The target is a YdhG-like domain-containing protein from a Marinimicrobia bacterium.

Target sequence: MNKRADYGNNADGWFAALDDSIAPVATELRSLIQKAAPDATECIKWGMPNYEKDGSICAIRTGKEFVALQFGPIGTSLEDSDGLLEGTGKAMRHVKIRSKTNLKKRLFTSWIKQAAKG

Starting binder: MEEEIAEFLNLNSDEQEEIISAFEDMIKDKESGEEMSKQTEAQFEMLLPIIAIYMKIKAEENQ

The predicted pose of the binder on its target:
């Protein structure tokens, strides 16, 4: 039995454990990230899924009723004319997604691709 | 826990700031009335002692 849960596929358990209230949004976001950054590595770090390619691209965090897409070193550089990004950190920003209509696929794909370039 | 602390301390400052900022946002969300998910509760419990030790080290460096 070859177990790779802590390597590459470790996030499957994290997503499988999500409450039904947020699981559909989180699963759709996961697919969006993998599509926008197909070369990224997915793994659990610091209690959440992280997406990396030569550094941090983004991560997923959850509340009871939202899924957050988090951006690290370029979070304050992302174009956000609609004011969707939140956070008070020096560089990190996040967007909270409470429904599938809040998942702005074109905008979020653009952010993820920008973060993947560095 | 010692492995997690050592891993955190070896991160560069940008990576450390990302995690600290996420931790601070968890606190803000709770203070504003948002409930934590089970995943975030586990994340918070893991991070609390790590960040506490990090902050103690940073305070000592400023002495």
């Amino acid at each position: 039995m070859n177990k790779r849960a802590d390597y590459g596929n470790n996030a499957d358990g994290w997503f499988a454990a999500l409450d039904d209230s947020i699981a559909p949004v989180a699963t759709e976001l996961r697919s969006l990230i993998q599509k926008a950054a197909p070369d990224a590595t997915e793994c659990i770090k610091w209690g959440m899924p992280n997406y990396e390619k030569d550094g941090s691209i983004c991560a997923i965090r959850t509340g009871k009723e939202f899924v957050a897409l988090q951006f690290g070193p370029i979070g304050t550089s992302l174009e956000d004319s609609d004011g969707l990004l939140e956070g008070t950190g020096k560089a990190m920003r996040h967007v909270k997604i409470r429904s599938k209509t809040n998942l702005k696929k074109r905008l979020f794909t653009s952010w993820i691709k920008q973060a993947a370039k560095g | 826990m010692e492995e997690e602390i050592a891993e955190f301390l070896n991160l560069n400052s940008d990576e450390q700031e990302e995690i600290i900022s996420a931790f601070e946002d968890m606190i803000k969300d709770k203070e504003s009335g948002e409930e934590m998910s089970k995943q975030t509760e586990a994340q918070f419990e893991m991070l609390l002692p790590i960040i506490a030790i990090y902050m103690k080290i940073k305070a000592e460096e400023n002495q």

Every structure and outcome here is a model's prediction of the interface, and none comes from a laboratory measurement.

## Candidate 1: E7→R and A22→T

With E7→R in the binder's first helix and A22→T in its second, computed binding goes up sharply. The glutamate lay against target W46, while the arginine reaches both W46 and Y7, as suits a long, cationic side chain among aromatic rings. The threonine trades alanine's contact with target M92 for one with M48 and hydrogen-bonds to Q70. Either change could account for the gain, and both pass into the new parent.

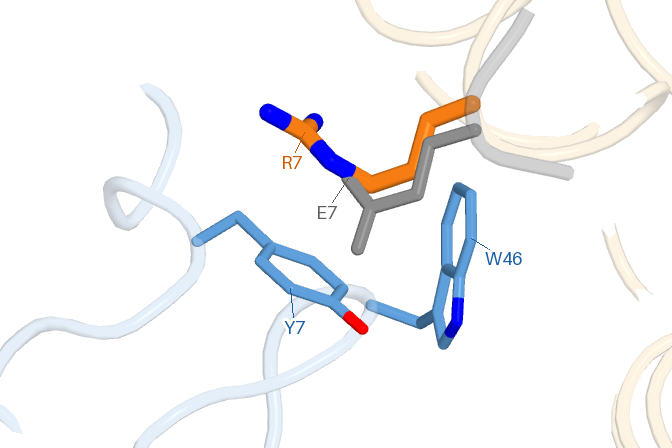
E7→R beside target Y7 and W46, with the old side chain in gray, the new one in orange and target residues in blue. Throughout, dashed lines are the polar contacts of just the one model drawn; only those that persist from model to model count as bonds in the text.

## Candidate 2: S37→T and Q43→R

S37→T and Q43→R together make a much poorer predicted binder. The loop serine hydrogen-bonded to both the backbone and side chain of target T62, whereas threonine only rests against G63. In the third helix, arginine stays near target G47 and M48 but loses glutamine's hydrogen bond to the W46 backbone. Binder K38 and Q39 also lose polar contacts. The blame cannot be divided, and the parent stays.

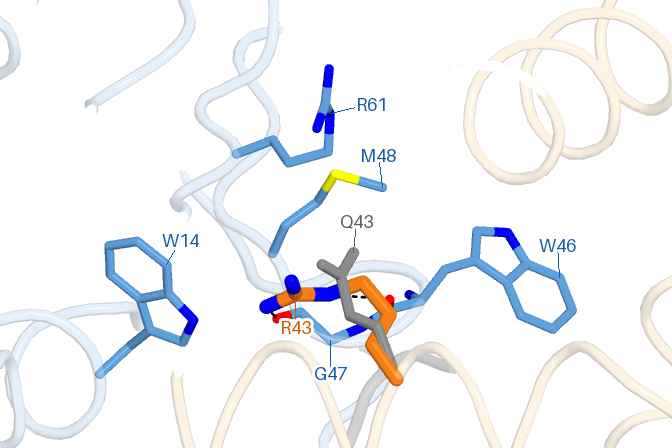
Q43→R among target W46, G47, M48 and R61.

## Candidate 3: R7→E and I19→V

Combining R7→E with I19→V, in the second helix, is expected to hurt. Both new residues still meet target W46, but glutamate lacks arginine's contact with target Y7. That loss is a possible cause, though the pair does not isolate it. Neither change is kept.

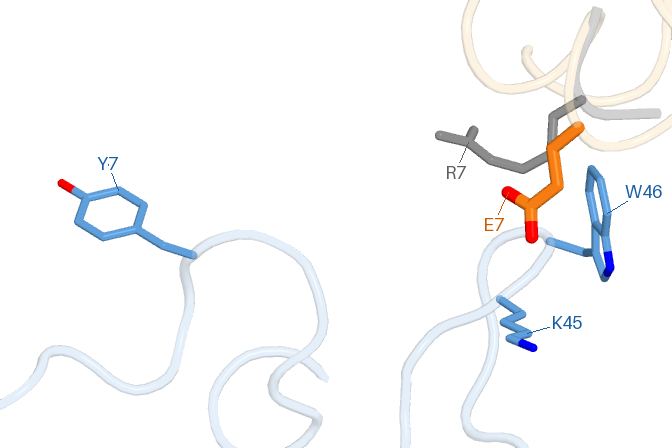
R7→E near target Y7, K45 and W46.

## Candidate 4: E4→R and R7→Y

Computed binding goes down with E4→R and R7→Y, so both are dropped. Binder position 4, previously at the fringe, gains a salt bridge to target D6 but brings a positive charge close to target R4. The tyrosine keeps target W46 and loses Y7, while binder L11 slips off W46.

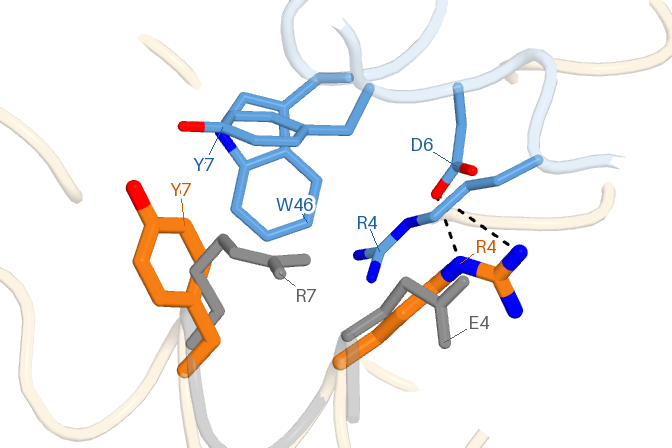
E4→R and R7→Y with target R4, D6, Y7 and W46.

## Candidate 5: R7→E

R7→E alone leaves the binder less likely to bind, by the model, and the parent stands. This isolates a contribution from the arginine, but the contacts do not explain it: glutamate here touches both target Y7 and W46 and even hydrogen-bonds to Y7. My inference is that the rings prefer a positively charged neighbour.

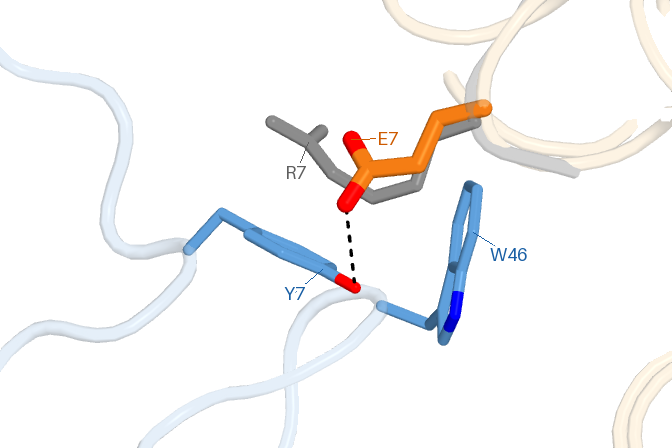
R7→E next to target Y7 and W46.

## Candidate 6: R7→E and E35→K

Pairing R7→E with E35→K gives a poorer predicted binder, which is set aside. Glutamate 7 again hydrogen-bonds to target Y7 and touches W46. In the binder's loop, lysine 35 forfeits the salt bridge to target K64 but retains the hydrogen bond between their backbones. Removing the arginine could be enough to explain the decline.

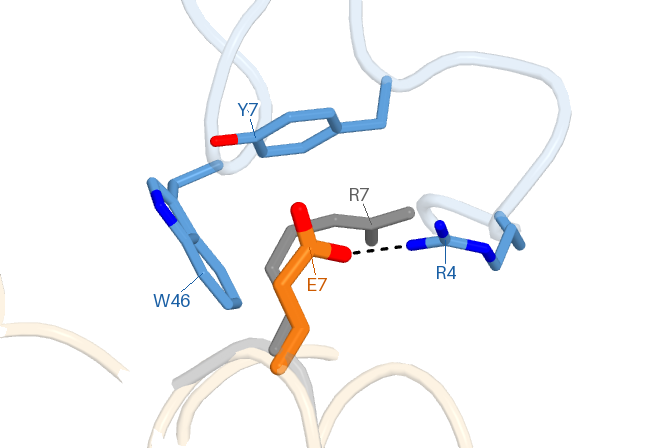
R7→E with target R4, Y7 and W46.

## Candidate 7: I19→V

On its own, I19→V leaves computed binding about the same, and the parent keeps isoleucine. Valine is a carbon shorter but still branched and hydrophobic, and it still lies against target W46. This points to position 7 as the cause of the decline in candidate 3.

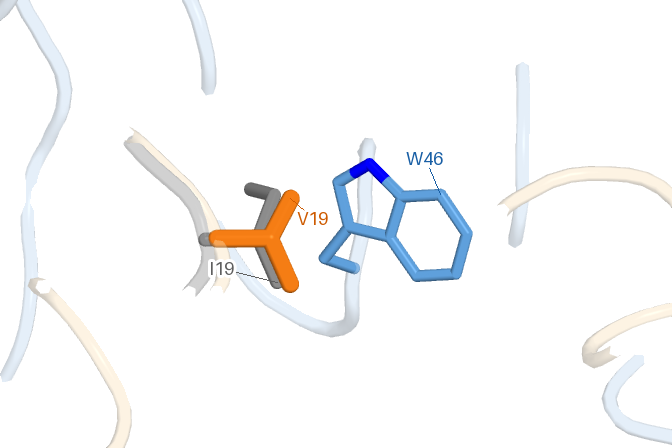
I19→V against target W46.

## Candidate 8: E34→Q

E34→Q, in the binder's loop, is expected neither to help nor to hurt and is not adopted. Glutamate leaned on target F66 and formed a salt bridge with R98. Glutamine leaves F66 and makes a neutral hydrogen bond to R98, so the charge seems dispensable.

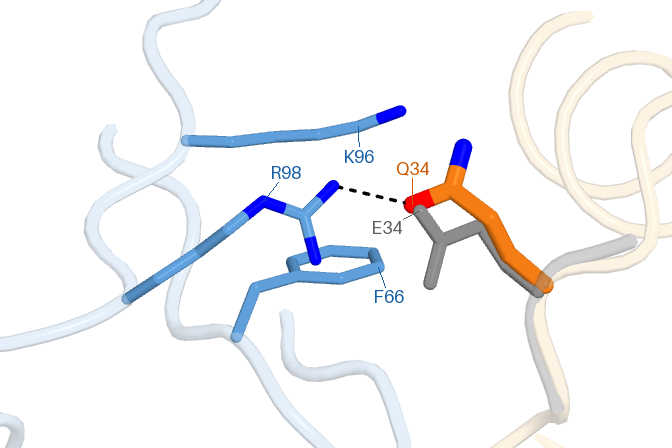
E34→Q near target F66, K96 and R98.

## Candidate 9: E34→L

With E34→L the design is about as likely to bind as before, by the model. Leucine cannot pair with target R98, but it keeps F66 and adds contact with K96. Nonpolar contact may compensate, or the position may simply matter little. The parent is unchanged.

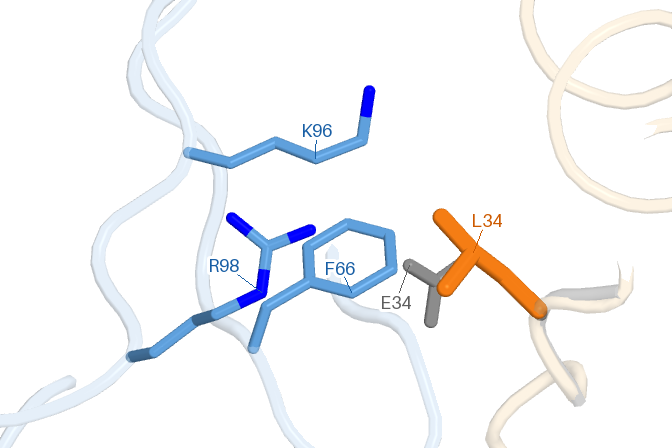
E34→L beside target F66, K96 and R98.

## Candidate 10: R7→Q and T40→V

Computed binding falls steeply with R7→Q and T40→V, and neither is retained. Glutamine hydrogen-bonds to target Y7 and touches W46, but has no positive charge. In the third helix, valine replaces threonine's hydroxyl with a methyl and loses its hydrogen bond to the target T62 backbone. Nearby binder S37 loses its bond to that backbone too, so the damage could come from either site.

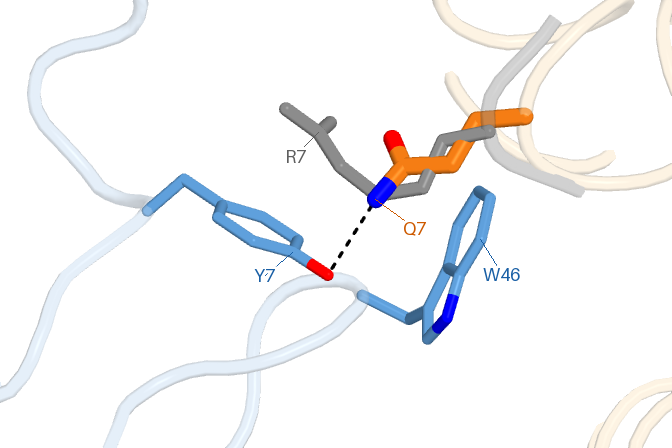
R7→Q with target Y7 and W46.

## Candidate 11: Q43→K

The single change Q43→K makes the design far less likely to bind, by the model, and is discarded. Lysine touches target W46 and G47 but gives up M48 and the hydrogen bond to the W46 backbone. Binder D25 also loses its bond to target H94. The glutamine amide probably anchors the third helix, and a positive charge may be unwelcome near target R61.

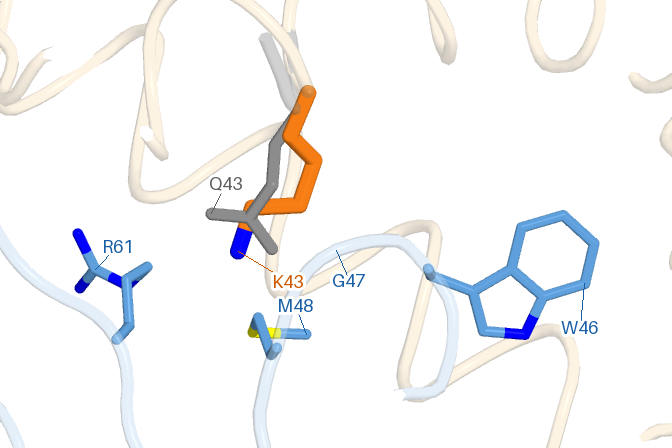
Q43→K among target W46, G47, M48 and R61.

## Candidate 12: E17→W and Q43→L

Together, E17→W and Q43→L are expected to hurt, so the parent remains. In the second helix, tryptophan only grazes target K90, as glutamate did. Leucine contacts target W46 and M48, but its side chain cannot hydrogen-bond to their backbone. That missing bond is a plausible cause, although binder E18 also leaves target G72.

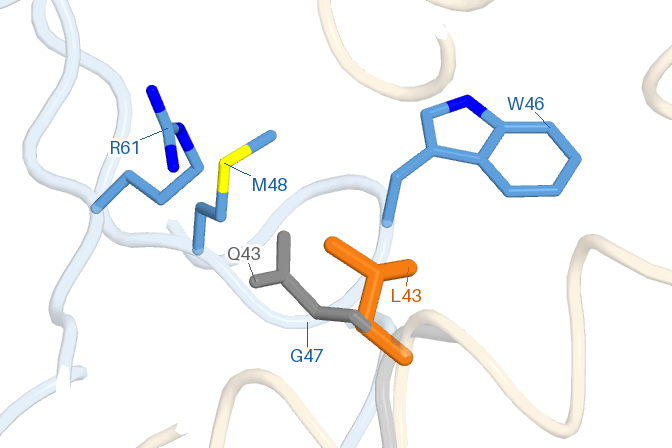
Q43→L with target W46, G47, M48 and R61.

## Candidate 13: F8→H and I50→A

A much poorer predicted binder results from F8→H and I50→A, and both are left behind. In the first helix, histidine still meets target W46, with a smaller, more polar ring. In the third, alanine loses isoleucine's faint contact with W46. Binder R7 comes away from both target Y7 and W46, suggesting that one or both original residues help hold it in place.

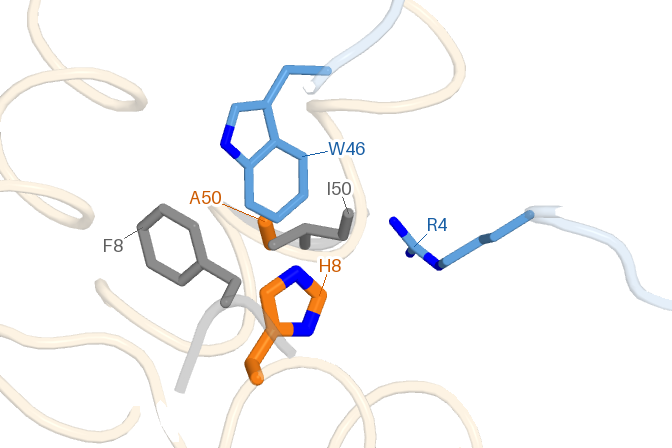
F8→H and I50→A around target R4 and W46.

## Candidate 14: E34→D

Computed binding holds steady with E34→D, which is not carried forward. The shorter acid keeps target F66 and the R98 salt bridge, and adds another to K96. The extra ion pair brings no evident benefit, perhaps because water competes well for charges at this loop.

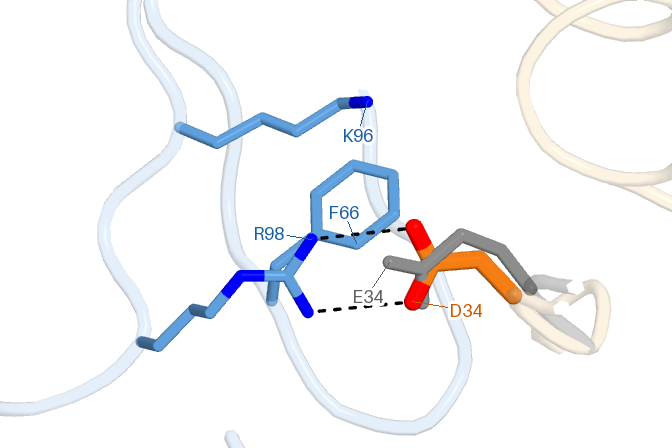
E34→D near target F66, K96 and R98.

## Candidate 15: I19→T and T22→Q

I19→T with T22→Q is expected to hurt badly, and the parent stays. Threonine 19 still touches target W46 but puts a hydroxyl into a hydrophobic contact. Glutamine 22 keeps target M48 and the Q70 hydrogen bond, and reaches M92 as well. However, binder E18 leaves target G72 and binder D25 loses its bond to H94. Added polarity at 19 or added length at 22 may unsettle the second helix.

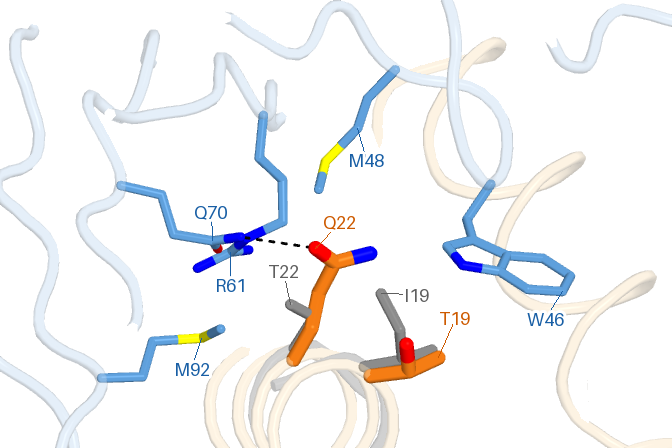
I19→T and T22→Q with target W46, M48, Q70 and M92.

## Candidate 16: M36→Y

M36→Y gives an essentially equal predicted binder and is not kept. Methionine and tyrosine both merely skim target G63 and K64, so the ring appears to find nothing to grip from this loop position.

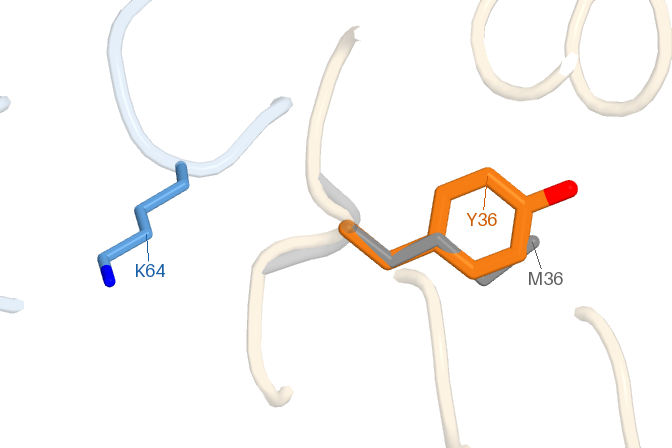
M36→Y near target K64.

## Candidate 17: I19→V and E35→K

By the model, I19→V with E35→K leaves the likelihood of binding about where it was, and the parent is retained. Valine again meets target W46. Lysine loses the salt bridge to target K64 while the backbone hydrogen bond survives. Tolerating a charge reversal suggests that binder position 35 works mainly through its backbone.

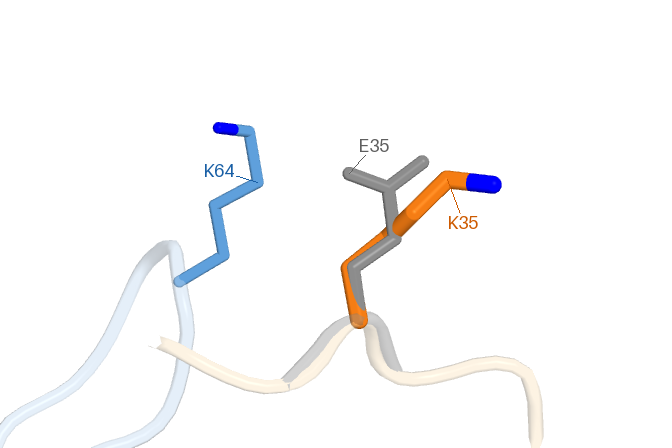
E35→K beside target K64.

## Candidate 18: R7→Y

Computed binding goes down with R7→Y alone, so arginine stays. As in candidate 4, tyrosine touches target W46 but misses Y7, and binder L47 gains contact with W46 as L11 loses it. An aromatic ring apparently cannot replace arginine's combination of reach and charge.

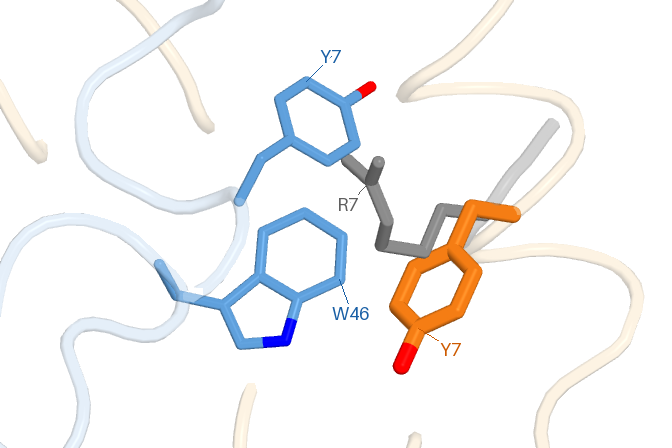
R7→Y with target Y7 and W46.

## Candidate 19: T40→A

T40→A makes a better predicted binder and becomes the parent. Alanine gives up the hydrogen bond to the target T62 backbone and only brushes that residue. Binder Q43 loses contact with target G47 and M48 but keeps its bond to the W46 backbone. These losses do not explain the gain. Alanine may stabilize the third helix or ease crowding in a way that the branched threonine and valine cannot.

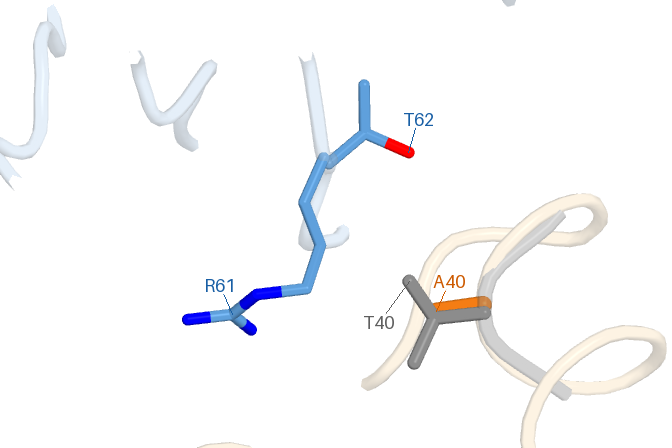
T40→A beside target R61 and T62.

## The final design

The best design overall is candidate 19, carrying E7→R, A22→T and T40→A. Its computed binding is far above that of the starting binder, and the model is confident in its interface.

Final binder: MEEEIARFLNLNSDEQEEIISTFEDMIKDKESGEEMSKQAEAQFEMLLPIIAIYMKIKAEENQ

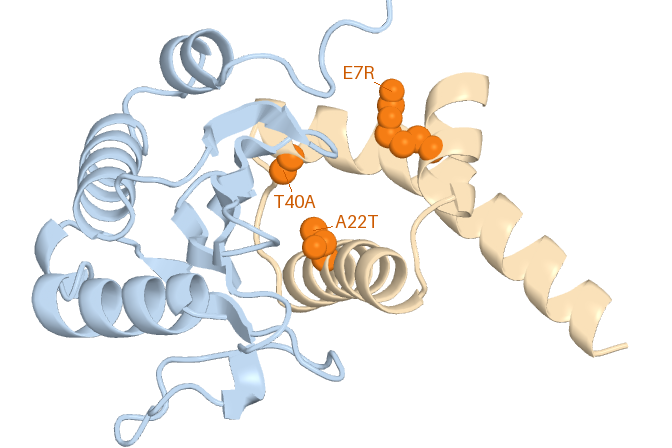
The final complex, with the target in pale blue, the binder in pale orange and side chains that differ from the start as orange spheres.

## What this target wants

The predictions favor a binder that surrounds target W46, here with binder R7, F8, L11, I19 and M46. Position 7 does best with arginine, which also reaches target Y7. Glutamate and tyrosine are poorer there, and glutamine declined in a pair. Position 19 accepts isoleucine or valine. Polar replacements at 8 and 19 look risky, though each was tested alongside another change.

Binder position 43 favors glutamine, hydrogen-bonded to the target W46 backbone. Lysine is the clearest thing to avoid, while arginine and leucine lost the same bond in poorer pairs. Position 40 favors a small alanine over threonine. Binder S37 bonded to target T62, and T22 bonded to Q70, seem worth keeping, though neither was isolated. Binder D25 with target H94, D29 with R61 and K96, and Q39 with W14, A17 and L18 extend the modelled interface but were never varied.

Binder loop positions 34 to 36 are permissive, and adding or removing salt bridges there barely moves computed binding. The predictions favor preserving the side chains and backbone hydrogen bond around target W46 over simply accumulating contacts.